Interviewer: The target is a cytochrome c from Acidobacteriota: MKVTKLLSALFLCALVAGYSSLREPLAQTGQTSAPSSAALIERGKYLVERVAMCIDCHSPRTPTGEFDQKRWLQGSVLDFAPRHPIPNWTDIAPAIAGLPGYTEEEAVRLLETGLGPNGKPLRPPMPPYRLNHEDALAVVAYLKSLGGKK

The starting minibinder is: GEIEITAPLKGVKRDLVLEIIRKLDEKKQKEQGEDETVTVQYYEEDDDDDDDEDEREVSLIMRAIFVNPKNVKKAKKLLKELKKIVEKAAQ

The two are predicted to dock like this:
Amino acid sequence: MKVTKLLSALFLCALVAGYSSLREPLAQTGQTSAPSSAALIERGKYLVERVAMCIDCHSPRTPTGEFDQKRWLQGSVLDFAPRHPIPNWTDIAPAIAGLPGYTEEEAVRLLETGLGPNGKPLRPPMPPYRLNHEDALAVVAYLKSLGGKK
Amino acid sequence: GEIEITAPLKGVKRDLVLEIIRKLDEKKQKEQGEDETVTVQYYEEDDDDDDDEDEREVSLIMRAIFVNPKNVKKAKKLLKELKKIVEKAAQ
């Protein structure tokens, strides 16, 4: 009985069978983790300071025209006025550091739609922002971080 | 057209100035017409030399901007009412 020839044939089949199972489905269900709180805050800081430029209206200036770092985003009287009538113009950009007077949901919706909590348009010169949801969350996270040491 | 009046504020802390301007904003929003805009700006003296916080000099500049010259009397009346609010609040 030639066991050696049978074992050789089984070896070749086993090697071929071992190779045939390498196909995997492309799994694209990998959920990225939600951004860390720190990463979300950094994105919000970028948007507030560099893109939407909320600081231009919501941060008071010193008499020499620089932003007052001691009162960052704590509200300001506007330094400009329209040359032509603009209905509902406001002279004050309110404090937004810490989001006083707004829930997070209201602030997110405001930034996505340009509508206040009462469903009315924001008053000029506040722009009717149309941020996407992720960026609105980032801005809100940053603003909340400025008021919260409690 | 445009008209303006100025209301000086002496010895008024920044928080009170902001509150006065909020009150003016509320009043003007109720009373200005659709074809006019009232603005309030402030000018603060530069600054630290002989100040304490209670003795800052601030001036409010109240402007009415309107298209129709028929509105000039209404605009003047509103600016005078705002000035009275400023003067009363600064007492």
């Amino acid at each position: 009985m030639k066991v050696t020839k049978l074992l050789s044939a089984l070896f070749l089949c086993a090697l071929v069978a071992g190779y045939s199972s390498l196909r995997e489905p492309l799994a694209q269900t990998g959920q990225t983790s939600a951004p860390s709180s720190a990463a979300l805050i950094e994105r919000g800081k970028y948007l507030v300071e560099r893109v939407a430029m909320c600081i231009d209206c919501h941060s008071p200036r010193t008499p020499t025209g620089e932003f007052d770092q001691k009162r960052w985003l704590q509200g300001s009287v506007l330094d400009f006025a329209p040359r032509h009538p603009i209905p509902n113009w406001t002279d004050i950009a309110p404090a937004i550091a810490g989001l006083p007077g707004y829930t997070e949901e209201e602030a997110v919706r405001l930034l996505e739609t340009g509508l206040g909590p009462n469903g009315k348009p924001l008053r000029p010169p506040m722009p009717p922002y149309r941020l996407n949801h992720e960026d609105a969350l980032a801005v809100v996270a940053y603003l909340k971080s400025l008021g919260g040491k409690k | 057209g445009e008209i303006e009046i100025t209301a000086p504020l002496k010895g008024v802390k920044r928080d009170l100035v902001l509150e006065i301007i909020r009150k003016l904003d509320e009043k003007k929003q109720k009373e200005q017409g659709e074809d006019e805009t009232v603005t309030v700006q402030y000018y603060e003296e530069d600054d630290d030399d002989d100040d304490d916080e209670d003795e800052r000099e601030v001036s409010l500049i109240m402007r009415a901007i309107f298209v129709n010259p028929k509105n000039v009397k209404k605009a003047k009346k509103l600016l005078k009412e705002l000035k009275k609010i400023v003067e009363k609040a600064a007492q």

Where do they meet?

Designer: On target loops, chiefly from Gly75 to Ala93, plus Pro63, Arg71 and Arg123. The binder approaches with its first helix and its second and third strands. All structures and binding outcomes here are computed, not measured. Each mutant is compared with the template, the best design so far.

Interviewer: How does the binder fare with Tyr42→Leu and Phe66→Leu?

Designer: About equally, by prediction, so the template stays. On the second strand, Tyr42 rests against target Val77, which leucine only grazes. On the third, Phe66 brushes target Pro85, while leucine makes no lasting contact. Neither aromatic ring seems essential.

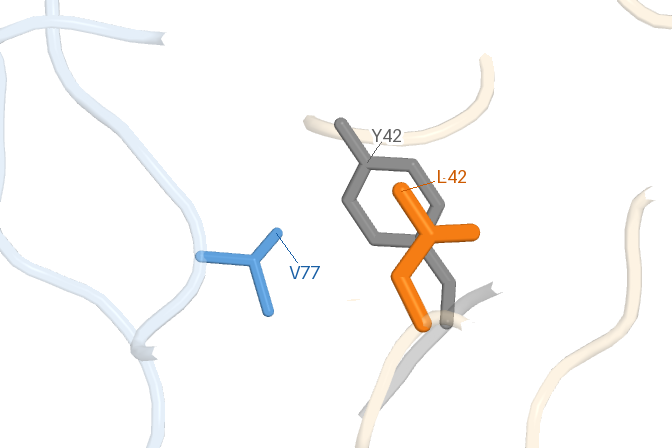
Tyr42→Leu beside target Val77, with the old side chain gray, the new one orange and target residues blue. Throughout, dashed lines are the polar contacts of just the one model drawn; only those that persist from model to model count as bonds in the text.

Interviewer: Suppose Arg22→Leu were present. Would this be a poorer binder?

Designer: Yes, far poorer in the model. Arg22, on the first helix, lies against target Ile92. Leucine might seem a natural partner for isoleucine, but the mutant has no reliable placement on the target. Perhaps this position needs a polar tip as well as a hydrocarbon stem.

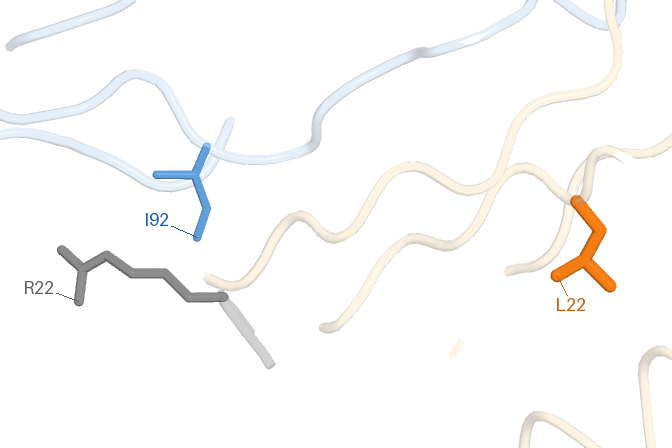
Arg22→Leu near target Ile92, with the mutant laid onto the template's pose.

Interviewer: Characterise the outcome of Asp25→Asn with Glu36→Lys.

Designer: Severely impaired predicted binding, with no trustworthy pose. The helix's Asp25 forms a salt bridge with target Arg123, though it also sits near the negative target Asp91. Glu36, in a binder loop, just skims target Pro85. Neutral asparagine cannot keep the salt bridge, a plausible cause, but the charge reversal at 36 could also contribute.

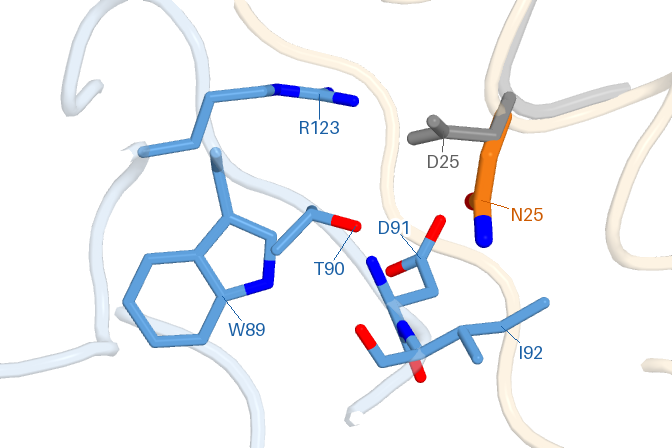
Asp25→Asn, laid onto the template's pose, among target Thr90, Asp91 and Arg123.

Interviewer: How does Ile21→Val compare with the template?

Designer: It is predicted to fare better, and becomes the template. Both side chains pack from the helix against target Val77 and Ile92. The gains are nearby: binder Leu18 now reaches target Ser76 and Ile92, and binder Asp25 hydrogen-bonds to target Thr90. Being one carbon smaller, valine may let the helix settle closer.

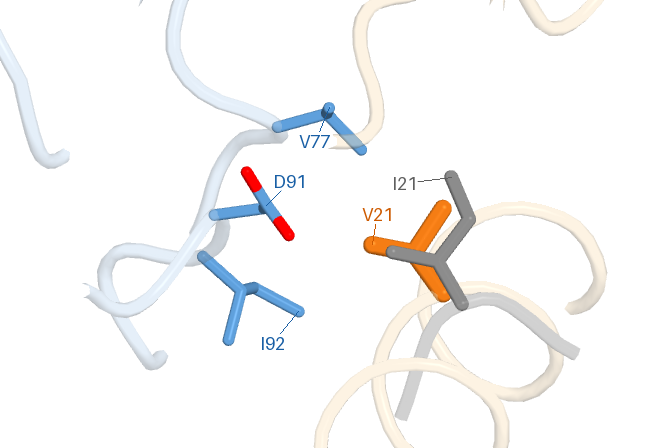
Ile21→Val beside target Val77 and Ile92.

Interviewer: Would Glu57→Asn weaken binding?

Designer: No, it should be about as good as before, and is not kept. Neither residue at this binder loop position holds a contact with the target. Binder Glu44 leaves target Pro63, apparently at little cost.

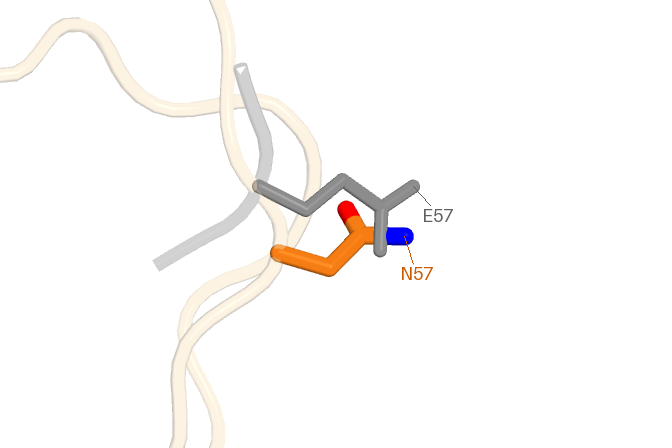
Glu57→Asn, with no target residue close enough to draw.

Interviewer: What is the outcome of Lys28→Pro?

Designer: Greatly impaired binding is predicted, and the model cannot place the mutant with confidence. From the helix, Lys28 hydrogen-bonds to the backbone of target Trp89 and forms a salt bridge with target Asp91. Proline can do neither and tends to break helices, so the damage could come from chemistry, shape or both.

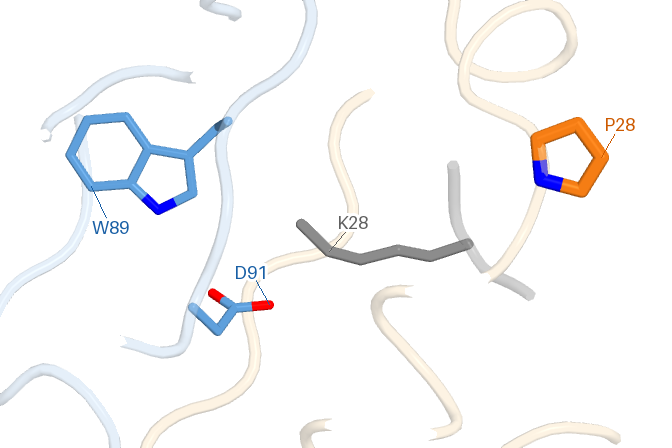
Lys28→Pro, laid onto the template's pose, near target Trp89 and Asp91.

Interviewer: How does the Val21→Leu mutant fare?

Designer: Worse, in the prediction, so valine stays. Leucine still touches target Val77 and Ile92, but binder Leu18 loses target Ser76 and Ile92, and binder Asp25 no longer packs against target Thr90. Valine now beats both larger side chains, suggesting that extra bulk here holds the neighbours away.

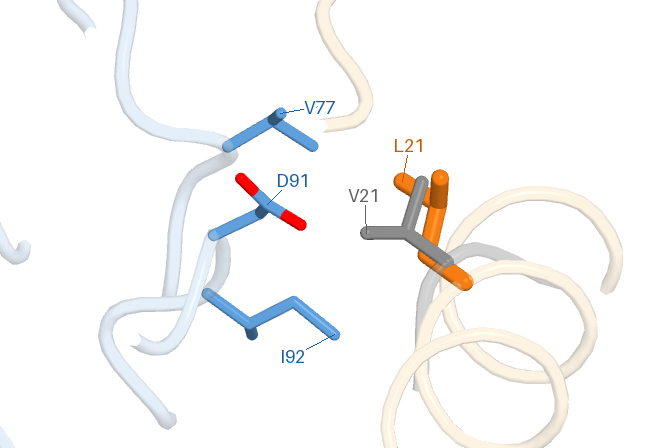
Val21→Leu beside target Val77 and Ile92.

Interviewer: Suppose Leu18→Met and Arg22→Gln were present. Would binding suffer?

Designer: No, it is expected to stay about level, so the template stands. Along the helix, methionine keeps leucine's contacts with target Gly75 and Ser76 but drops Ile92, which glutamine only brushes. Binder Asp25 loses target Thr90, while binder Asp54 gains a salt bridge with target Arg71, perhaps compensating. In this pairing, at least, a neutral polar residue can replace Arg22.

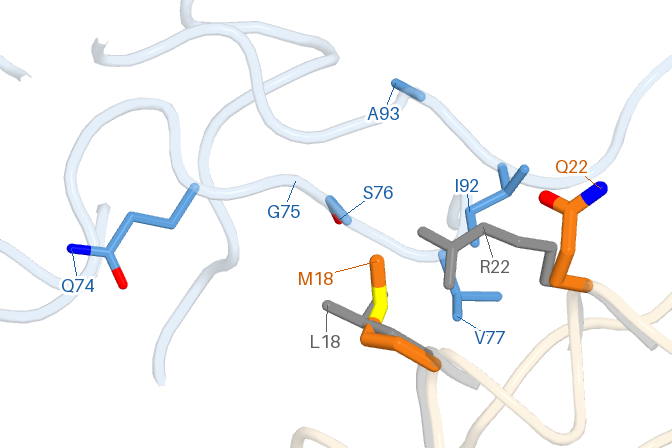
Leu18→Met and Arg22→Gln near target Gly75, Ser76 and Ile92.

Interviewer: Characterise Leu18→Phe together with Tyr42→Pro.

Designer: Improved predicted binding, and both enter the template. Phenylalanine covers target Gly75, Ser76 and Ile92, as leucine does, and adds Val77. Proline keeps the strand's contact with Val77, although binder Thr39, Val40 and Glu44 each lose some packing. The broad ring may cover the hydrophobic patch better, but neither mutation appears alone, so I cannot divide the credit.

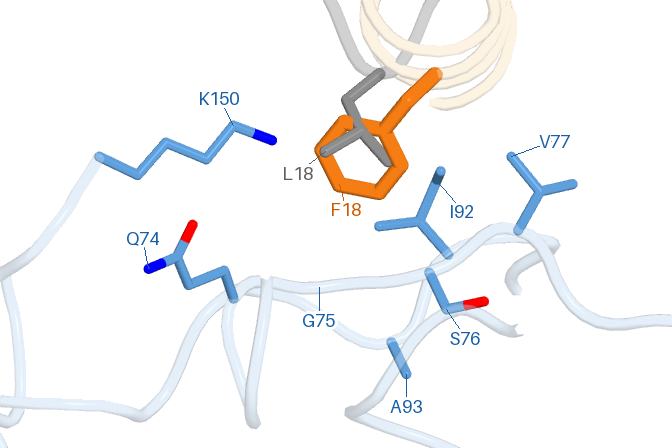
Leu18→Phe beside target Gly75, Ser76, Val77 and Ile92.

Interviewer: How does Gln41→Leu do against that template?

Designer: About equally in the model, and it is set aside. The strand's Gln41 hydrogen-bonds to the backbone of target Asp79. Leucine instead lies along target Asp79, Phe80 and Ala81, while binder Glu2 picks up target His84 and binder Thr37 reaches target Pro82. The new contacts may merely repay the lost hydrogen bond.

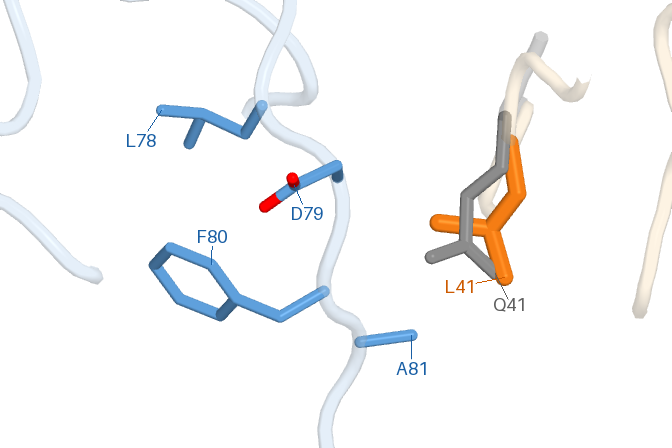
Gln41→Leu alongside target Asp79, Phe80 and Ala81.

Interviewer: Would Glu34→Val make a poorer binder?

Designer: No, predicted binding is much the same, and the template holds. Charged or hydrophobic, this binder loop residue only skims target Pro87, probably too lightly for the swap to matter.

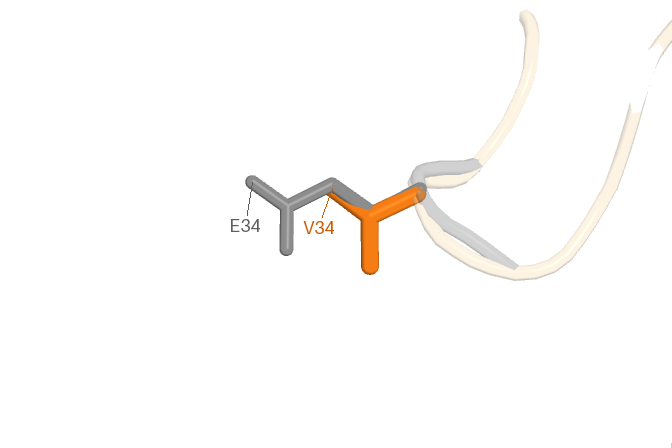
Glu34→Val, with no target residue near enough to be shown.

Interviewer: What is the outcome of Thr37→Tyr with Arg56→Ser?

Designer: Strongly impaired binding, by prediction. On the second strand, Thr37 nestles against target Pro85 and Trp89 and hydrogen-bonds to the backbone of Ile86. Tyrosine lies along target Pro85, Ile86 and Pro87, giving up that bond and Trp89. Binder Lys28 also loses its bond to Trp89. In a binder loop, serine abandons Arg56's contact with target Pro63. New contacts elsewhere, including a salt bridge from binder Glu53 to target Lys70, do not make up for this. I suspect the bulky ring, but either mutation could be responsible.

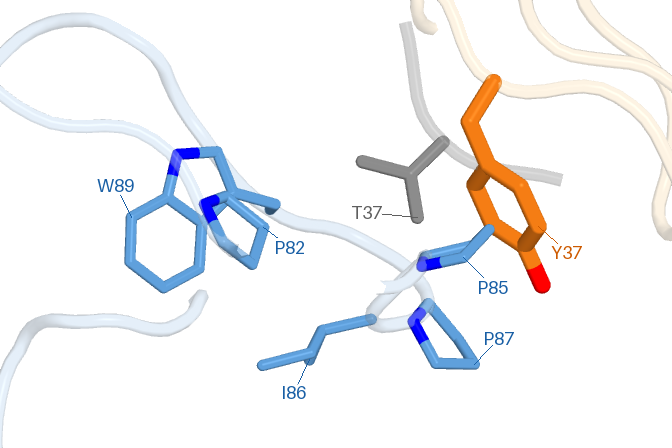
Thr37→Tyr among target Pro85, Ile86, Pro87 and Trp89.

Interviewer: How does the binder fare with Arg22→Ile and Val40→Arg?

Designer: Far worse in the model, with no dependable pose. Binder Arg22 packs against target Ile92, and the strand's Val40 makes a backbone hydrogen bond to target Asp91. Isoleucine at 22 echoes the earlier leucine result. Arginine at 40 could in principle keep a backbone bond, but its bulk may disturb the strand. The two effects cannot be separated.

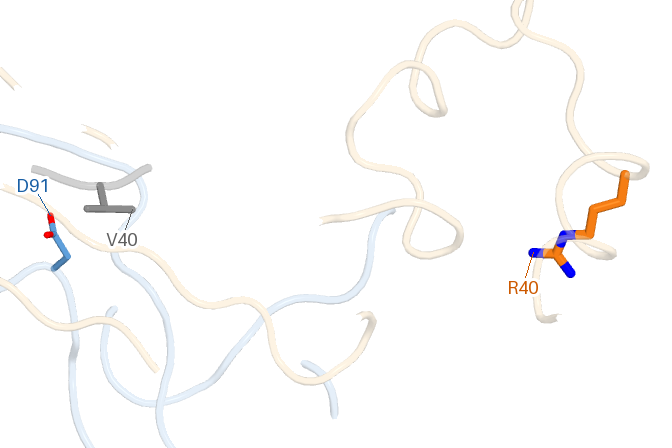
Val40→Arg near target Asp91, with the mutant laid onto the template's pose.

Interviewer: Suppose Glu19→Val and Phe66→Met were present. Would binding be poorer?

Designer: Yes, much poorer by prediction, again without a credible placement. The helix's Glu19 has no stable target contact, and binder Phe66 only grazes target Pro85, so contacts do not explain it. An effect on the binder's own fold is possible.

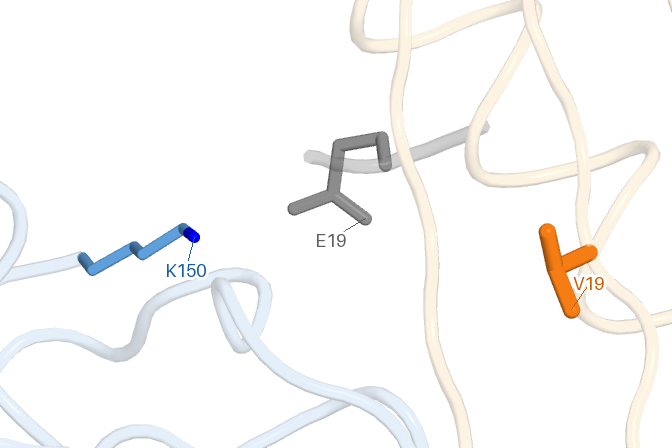
Glu19→Val, laid onto the template's pose, with target Lys150.

Interviewer: Characterise the outcome of Glu36→Leu.

Designer: Improved binding is predicted, and it becomes the template. Leucine hardly touches target Pro85, just like glutamate. Nearby, binder Gln32 gains a hydrogen bond to the backbone of target Trp89, while binder Gln29 loses one to target Arg123. The benefit may be indirect, through a shift in the binder's loop.

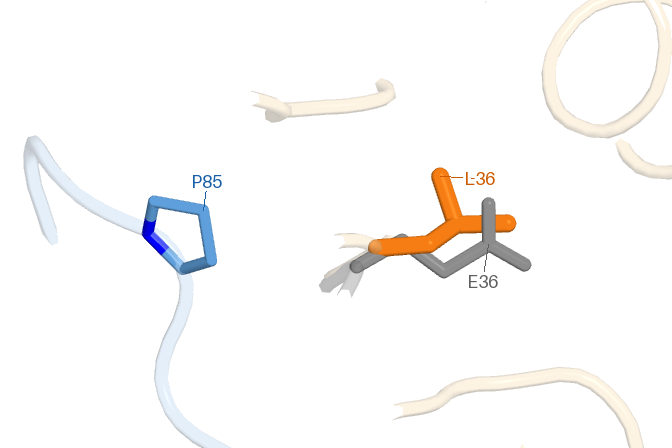
Glu36→Leu near target Pro85.

Interviewer: Which design is best overall?

Designer: That one, carrying Leu18→Phe, Ile21→Val, Glu36→Leu and Tyr42→Pro. It is predicted to bind far better than the start, with a confidently modelled interface: GEIEITAPLKGVKRDLVFEIVRKLDEKKQKEQGEDLTVTVQPYEEDDDDDDDEDEREVSLIMRAIFVNPKNVKKAKKLLKELKKIVEKAAQ

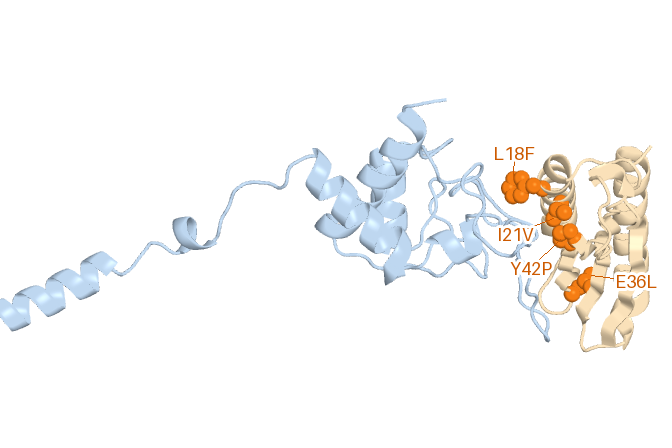
The final complex, with the target pale blue, the binder pale orange and side chains that differ from the start as orange spheres.

Interviewer: What does this target want from a binder?

Designer: The predictions favor hydrophobic cover around target Val77 and Ile92: small valine at binder position 21, with phenylalanine at 18 and proline at 42, which are supported only as a pair. Binder position 22 seems to need a long side chain with a polar end.

Beside that patch, they favor keeping complementary charges, binder Asp25 facing target Arg123 and binder Lys28 facing target Asp91. The best design also hydrogen-bonds to the backbone of target Ile86 and Trp89 through binder Thr37, Lys28 and Gln32, and to Asp91 through the backbone of binder Val40. Binder Thr39, Ile65 and Val67 cover the target's stretch from Ala81 to Pro85, and leucine is preferred to glutamate at binder position 36.

In the binder, they argue against extra bulk at 21, branched hydrophobic residues at 22 and proline at 28. Removing the charge at 25 or enlarging 37 or 40 also looks risky, though that evidence comes only from double mutants.